# Recognition of a DUF1788 protein by a helical minibinder

Target sequence: MHLRDNLTLSEKLDMVSDKLSRADSLVSETEGSRVIVLIVAPKEEATAVRELKMRFEGRINLLNFGAKLVETAKSYGMENLEDDFSFLGKSSIGDFSKLLLNGLIESIVESSKANPITAVHRLGILNGFFGLNPLIEGVTGNLANPALFIYPGKRKDHILTFLDGRHTTSVYRALVI

Starting binder sequence: LEDILREEEEFLEELKRLYRITRRNKRAVKKAKDPSPPLEAYMKVLDSLEKIAINAIRVQEKVVRLLREAVRSQ

Predicted complex (target, then binder):
Amino acid sequence: MHLRDNLTLSEKLDMVSDKLSRADSLVSETEGSRVIVLIVAPKEEATAVRELKMRFEGRINLLNFGAKLVETAKSYGMENLEDDFSFLGKSSIGDFSKLLLNGLIESIVESSKANPITAVHRLGILNGFFGLNPLIEGVTGNLANPALFIYPGKRKDHILTFLDGRHTTSVYRALVI
Amino acid sequence: LEDILREEEEFLEELKRLYRITRRNKRAVKKAKDPSPPLEAYMKVLDSLEKIAINAIRVQEKVVRLLREAVRSQ
Repeated sequence: MHLRDNLTLSEKLDMVSDKLSRADSLVSETEGSRVIVLIVAPKEEATAVRELKMRFEGRINLLNFGAKLVETAKSYGMENLEDDFSFLGKSSIGDFSKLLLNGLIESIVESSKANPITAVHRLGILNGFFGLNPLIEGVTGNLANPALFIYPGKRKDHILTFLDGRHTTSVYRALVI
Repeated sequence: LEDILREEEEFLEELKRLYRITRRNKRAVKKAKDPSPPLEAYMKVLDSLEKIAINAIRVQEKVVRLLREAVRSQ
């Protein structure tokens, strides 16, 4: 069953549940990261999120990376301050994509301290900016509880191909389901 | 499935609003009379954000397109 290339969403979620129930073996299977990467078809991502909420009610915290993008943009005075730039004298200037990545890493680590499971969705917006490995590296050694990264794409061996087959990434130090 | 499509369409619209606001703010920075290091740094942030927003829109348009096809196939 788990050797098939095209497991159903339900079968994948059963595997996720099983691996999360065996926390000690997850450390060794992920080379210390404690990260599971769940591959879903892009059209199934929202369904997967709803199913995870139901299956793990009370034990899971879901982090929306799309909301994180908007949040981070707002902290740079995006909204109603277009004629008032006084906020620039008070804030650190940095690369927006690094701020976004570091902010997400921090959110995942903090969530892992308070929740048995932390899941991240809408990671598809990372396409073309940075792969999953910087995120996995950033949380490795810092998670108090496992993290689940929901990835919209396809898997072939150790290579993840995003939606359109044009962007690929290799994933190390995570269990890919 | 229709409710999922609606949610993804709403997110696409939110990304488009982010893009439009980013472009508006770039115009406001360019209109400033006295360029300064903070304003130049902010323009670099806005340029990066614009690129990220365009890419996110492109990705989300593909997601919405796939979901619309799935709904039509029911």

The target was a DUF1788 domain-containing protein from Thermotogae, and the binder had 74 residues arranged in two helices. All structures and binding outcomes described here were predicted by computation, and none was measured in an assay.

The site was long and largely nonpolar. In the middle, binder Leu18, Val45, Leu49 and Ile52 covered target Leu69, Ala73, Tyr76, Met78, Phe96 and Phe129. Near the turn between the helices, the binder met target Phe85, Leu88 and Ile93. Salt bridges joined binder Asp3, Glu8 and Arg24 to target Arg50, Arg122 and Glu82, respectively.

Each candidate was made from the working design, meaning the best one so far, and compared with it.

## 1. Positions 4, 11 and 25

Changing Ile4 to Tyr, Phe11 to Glu and Asn25 to Ile made the modelled interaction far weaker, and the binder could not be placed reliably. Ile4 had rested on target Ala46, Thr47 and Arg50, and Phe11 on target Gly66 and Arg122. Crowding at the first spot or a charge replacing the ring at the second could have been responsible. The starting design was retained.

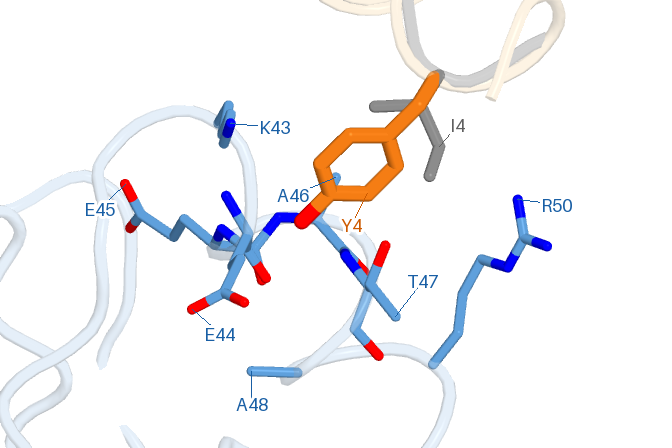
Ile4 to Tyr, laid onto the earlier pose near target Ala46, Thr47 and Arg50, with the old side chain gray, the new one orange and target residues blue. Here and below, any dashes link polar atoms that lie close in one sampled model; some don't hold up in repeat predictions, and the text doesn't count them.

## 2. Positions 4 and 70

Ile4 to Val with Ala70 to Ser left the modelled interaction about the same, and neither was kept. The shorter Val4 packed only against target Ala46, giving up Thr47 and Arg50. Those contacts were perhaps minor, or offset by gains elsewhere, such as binder Phe11 reaching target Ile125.

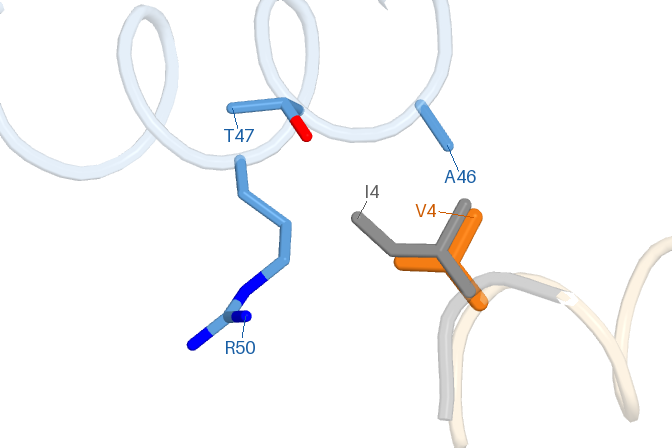
Ile4 to Val beside target Ala46, Thr47 and Arg50.

## 3. Positions 29, 38, 62 and 67

This candidate combined Val29 to Leu, Pro38 to Ala, Lys62 to Arg and Leu67 to Trp, and predicted binding hardly moved. Positions 29, 38 and 67 kept their target partners, Phe85, Leu88 and Lys43. Arg62 added a hydrogen bond to the backbone of target Leu163, while binder Ala41 left target Ile93. The working design stood.

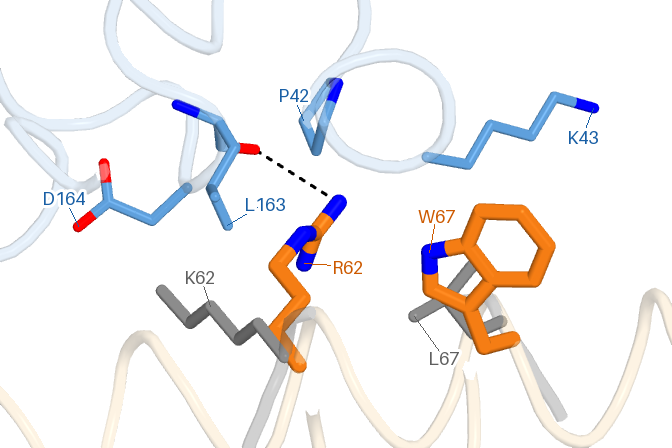
Lys62 to Arg and Leu67 to Trp near target Pro42, Lys43, Leu163 and Asp164.

## 4. Position 52

Ile52 to Met made no appreciable difference to the modelled interaction and was set aside. The flexible methionine stayed against target Phe96 and Phe129 and traded Leu69 for Ser97 and Leu100, suggesting a pocket that accepted more than one nonpolar shape.

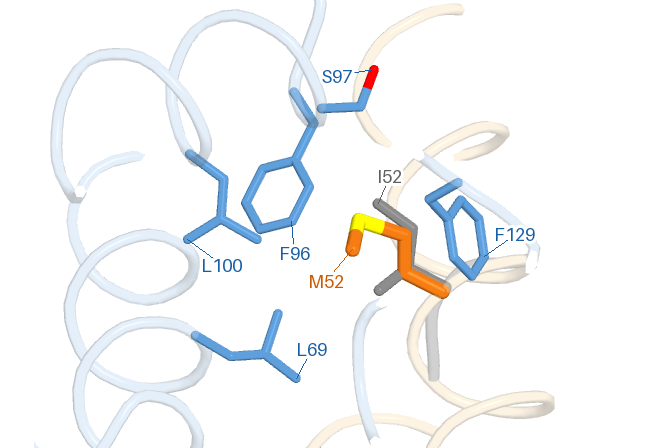
Ile52 to Met among target Leu69, Phe96, Leu100 and Phe129.

## 5. Positions 39 and 66

With Leu39 to Ile and Leu66 to Arg, the modelled interaction got weaker. Ile39 still lay on target Phe85, and Arg66 only grazed target Pro42 and Lys43, but binder Tyr42 lost its hydrogen bond to the backbone of target Tyr76. Altered branching or repulsion from Lys43 may have contributed. Both substitutions were dropped.

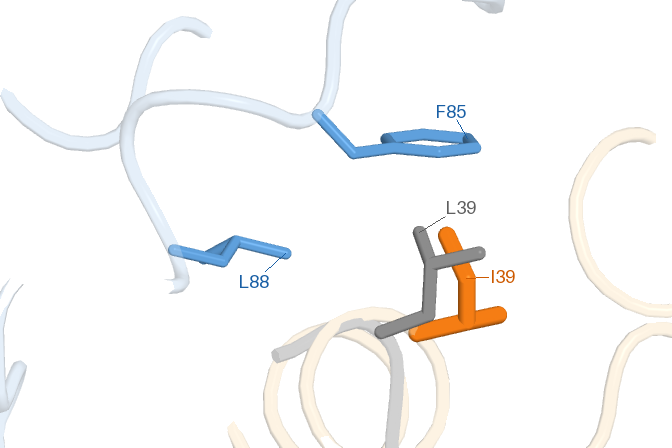
Leu39 to Ile beside target Phe85 and Leu88.

## 6. Position 24

Arg24 to Thr left predicted binding essentially unchanged and was not adopted. A salt bridge to target Glu82 gave way to packing against target Leu81, so the ion pair appeared replaceable.

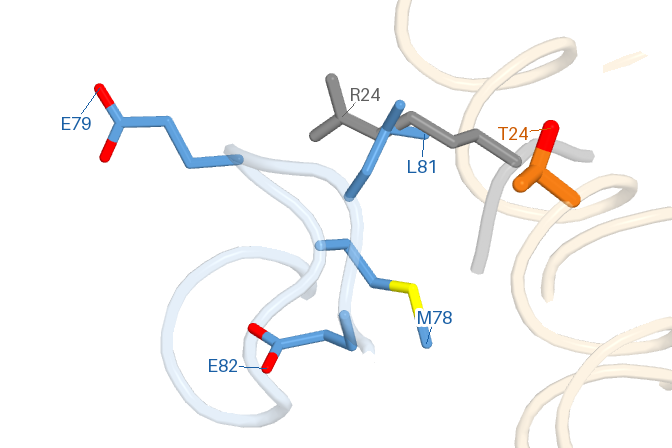
Arg24 to Thr near target Leu81 and Glu82.

## 7. Position 55

After Asn55 to Trp, the modelled interaction stayed level. Asparagine had touched target Phe129 and hydrogen-bonded to the Asn127 backbone. Tryptophan bonded to the backbone of target Ile125 instead and spread as far as Phe162 and His167. The wider footprint brought no advantage, and Asn55 remained.

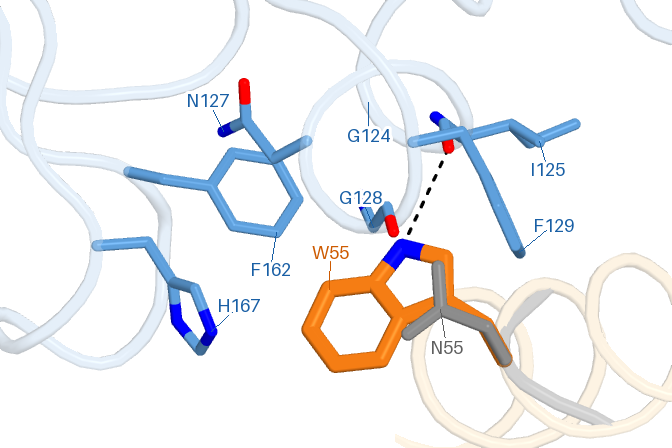
Asn55 to Trp among target Ile125, Asn127, Phe129, Phe162 and His167.

## 8. Positions 28, 38, 41 and 55

Ala28 to Pro, Pro38 to Phe, Ala41 to Glu and Asn55 to Glu together weakened the modelled interaction greatly, leaving no trustworthy pose. The original residues had met target Phe85, Leu88, Ile93 and Phe129, respectively. Proline can disrupt a helix, and carboxylates are costly to bury against such nonpolar groups, so several causes were plausible. The candidate was discarded.

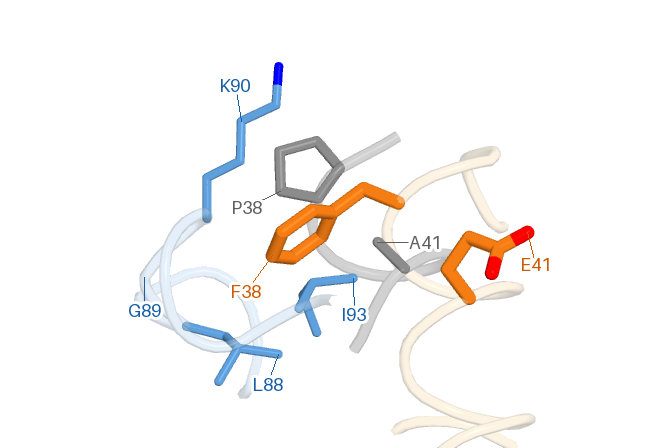
Pro38 to Phe and Ala41 to Glu near target Leu88, Gly89, Lys90 and Ile93.

## 9. Positions 28, 38, 48 and 51

The next candidate carried Ala28 to Asn, Pro38 to Val, Ser48 to Val and Lys51 to Leu, and its predicted binding was far weaker. Ala28 and Pro38 had sat against target Phe85 and Leu88, while Ser48 and Lys51 had only skimmed the surface. With the new pose uncertain, contacts could not explain the loss. Nothing was kept.

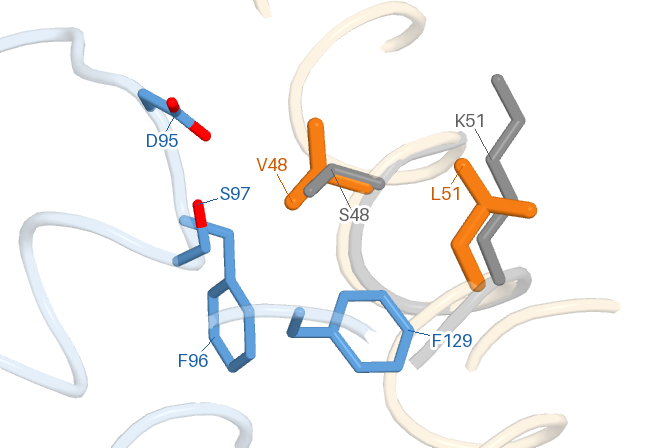
Ser48 to Val and Lys51 to Leu, laid onto the earlier pose near target Asp95, Phe96, Ser97 and Phe129.

## 10. Positions 24 and 59

Arg24 to Tyr and Val59 to Tyr made the modelled interaction stronger, and this candidate became the working design. Tyr24 replaced the salt bridge with packing on target Leu81 and a hydrogen bond to target Asp83. Tyr59 kept target Leu163 and exchanged Phe162 for Gly124 and Ile125. Its ring may have filled that surface better than valine, although neither substitution was tested alone.

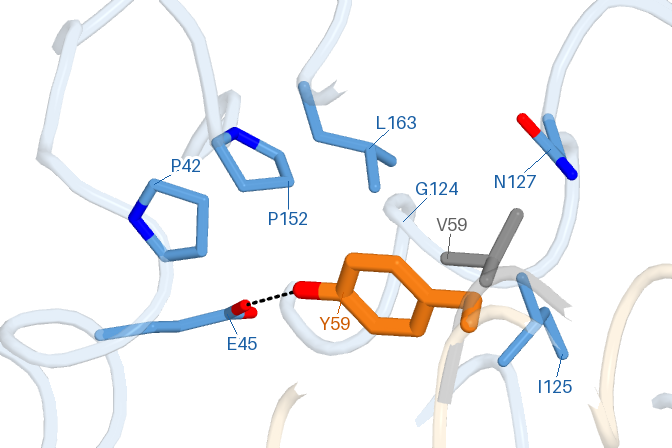
Val59 to Tyr among target Gly124, Ile125, Pro152 and Leu163.

## 11. Positions 28, 41 and 55

Ala28 to Pro, Ala41 to Glu and Asn55 to Gln gave a weaker modelled interaction and were rejected. Pro28 and Gln55 preserved contact with target Phe85 and Phe129, but Glu41 scarcely reached target Ile93, where alanine had packed. Binder Tyr24 and Asn25 also lost their hydrogen bonds to the target, possibly because the nearby proline disturbed the helix.

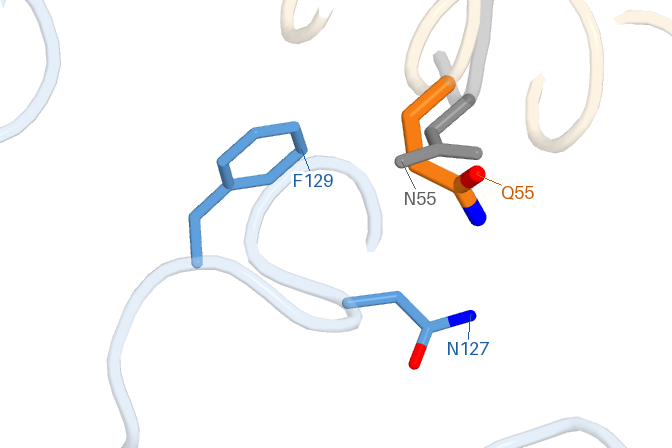
Asn55 to Gln beside target Asn127 and Phe129.

## 12. Positions 21 and 59

With Ile21 to Val and Tyr59 to Leu, predicted binding weakened. Val21 kept target Met78 but lost Glu79 and Leu81, while Leu59 gave up target Gly124 and Ile125 for Asn127. Both side chains had shrunk, so poorer filling at either place was a reasonable explanation. The working design was unchanged.

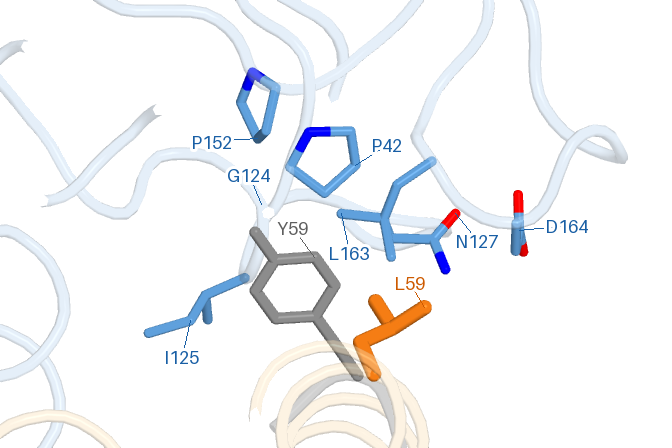
Tyr59 to Leu near target Gly124, Ile125, Asn127 and Leu163.

## 13. Positions 21 and 24

Pairing Ile21 to Leu with Tyr24 to Arg had little effect on the modelled interaction, and the pair was not taken forward. Leu21 made only glancing contact, while Arg24 left target Leu81 and Asp83 to hydrogen-bond with the backbone of target Met78 and Asn80. This hinted that Tyr59 had mattered more than Tyr24 in candidate 10.

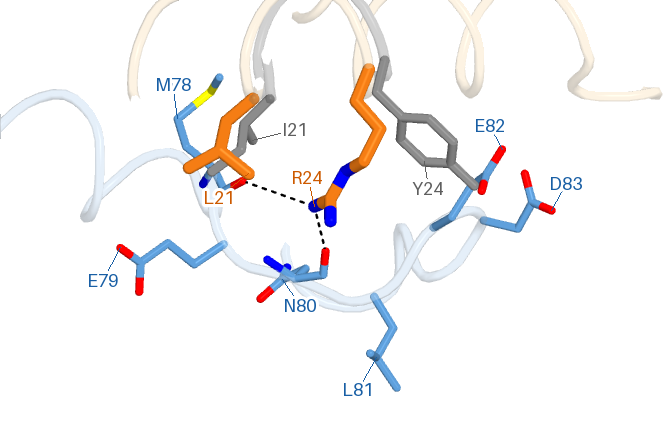
Tyr24 to Arg and Ile21 to Leu along target Met78 through Asp83.

## 14. Positions 21, 48, 49 and 52

Ile21 to Leu, Ser48 to Gln, Leu49 to Ile and Ile52 to Phe strengthened the modelled interaction, and all entered the working design. Where serine had hardly reached the target, the longer Gln48 hydrogen-bonded to target Asp95 and the Phe96 backbone. Phe52 retained target Leu69, Phe96 and Phe129 and added Leu100, placing a ring in an aromatic pocket. Ile49 kept the same partners, and Leu21 held only target Met78. The contacts pointed to positions 48 and 52 without isolating either.

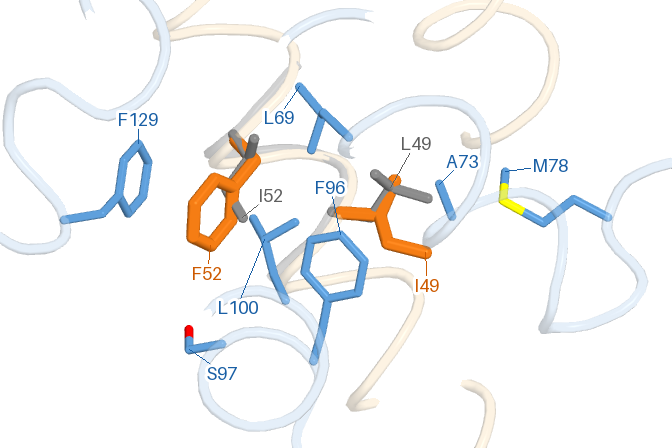
Ile52 to Phe and Leu49 to Ile among target Leu69, Ala73, Phe96, Leu100 and Phe129.

## 15. Position 38

Pro38 to Lys made the modelled interaction stronger and was carried forward. Proline had touched target Leu88. Lysine lay against both Leu88 and Ile93 and hydrogen-bonded to the backbone of target Gly89, Lys90 and Ser91. Its hydrocarbon stem and amino tip probably suited this loop's mix of nonpolar side chains and carbonyls. The gain came despite binder Tyr42 losing contact with target Tyr76.

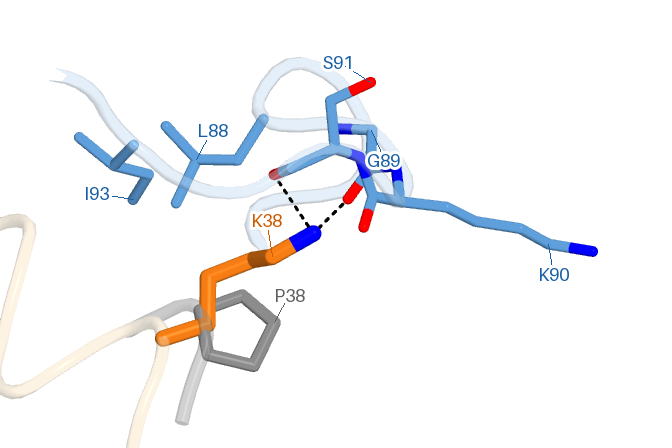
Pro38 to Lys beside target Leu88, Gly89, Lys90, Ser91 and Ile93.

## 16. Position 29

When Val29 to Leu was tried alone, the modelled interaction got far weaker, so valine stayed. Leucine still met target Phe85, but contacts shifted along the first helix: binder Thr22 left target Met78, and binder Asn25 lost its hydrogen bond to that residue's backbone. Candidate 3 had carried the same substitution without a net penalty, so any cost of the extra bulk apparently depended on the surrounding sequence.

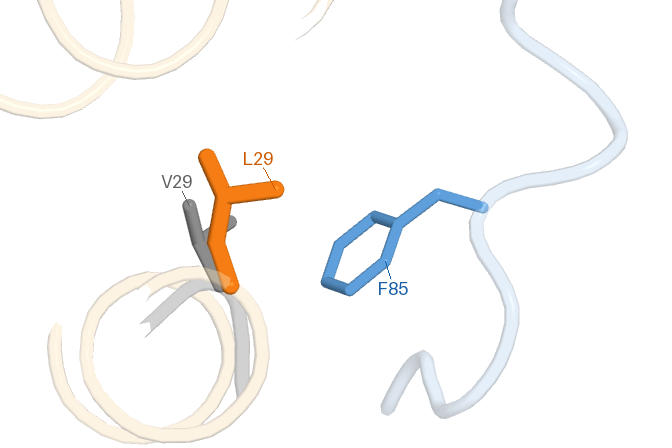
Val29 to Leu beside target Phe85.

## 17. Positions 22, 24 and 62

Thr22 to Val, Tyr24 to Arg and Lys62 to Tyr produced stronger predicted binding and a new working design. Lys62 had lacked a stable partner, whereas Tyr62 settled against target Pro42 and Leu163. Val22 stayed on target Met78 with a methyl in place of a hydroxyl, and Arg24 maintained contact with target Leu81. Better nonpolar matching at 22 or 62 was a likely cause, but the effects were not separated.

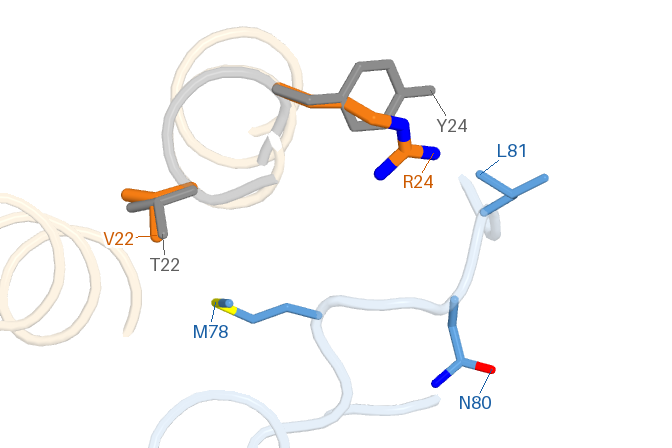
Tyr24 to Arg and Thr22 to Val near target Met78, Asn80 and Leu81.

## 18. Positions 22, 56 and 67

Val22 to Asp, Ala56 to Ile and Leu67 to Asp left the modelled interaction far weaker, with no dependable placement, and were discarded. Val22 had lain on target Met78 and Ala56 on target Ile125, while Leu67 had merely brushed target Lys43. A charge against methionine or crowding at position 56 could each have done the damage.

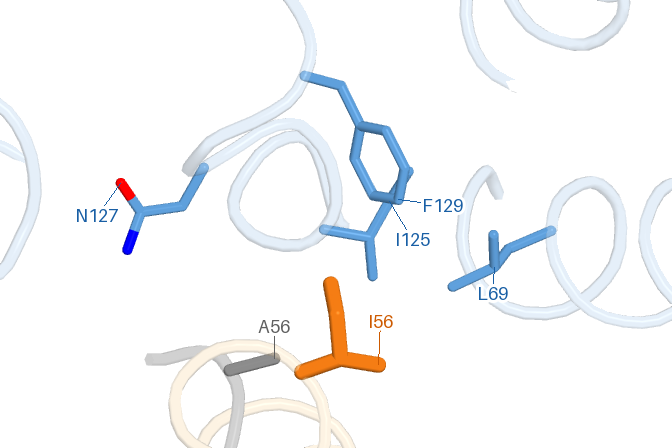
Ala56 to Ile near target Leu69, Ile125, Asn127 and Phe129.

## The resulting design

Candidate 17 was the best overall, with a confidently predicted interface and a far stronger modelled interaction than the starting design. It carried Leu21, Val22, Lys38, Gln48, Ile49, Phe52, Tyr59 and Tyr62, while position 24 had returned to arginine.

Final binder sequence: LEDILREEEEFLEELKRLYRLVRRNKRAVKKAKDPSPKLEAYMKVLDQIEKFAINAIRYQEYVVRLLREAVRSQ

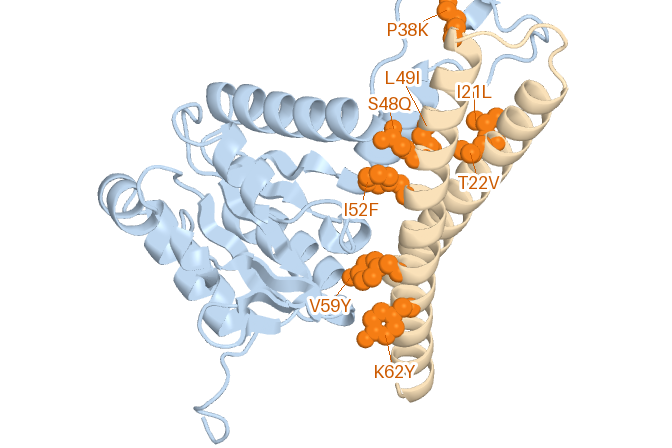
The whole final complex, with the target pale blue, the binder pale orange and side chains that differ from the start as orange spheres.

## What the target asked of a binder

The predictions favored a nonpolar center, with aliphatic binder residues at 21 and 22 against target Met78, Ile49 against target Ala73, Tyr76 and Phe96, and Phe52 in the pocket lined by target Phe96, Leu100 and Phe129. Tyrosines at binder positions 59 and 62 extended the packing around target Leu163. Favored polar residues were long enough to reach the target backbone, as binder Lys38 did at Gly89 and Gln48 at Phe96. Only the gain from Lys38 was isolated; the others came in groups.

Binder position 24 tolerated varied side chains, and enlarging position 55 to tryptophan gained nothing. The predictions disfavored leucine at 29 once the surrounding interface had changed. They also went against combinations that shrank binder residues 21 and 59, put proline at 28, or placed acidic side chains at packing positions such as 11, 22 and 41.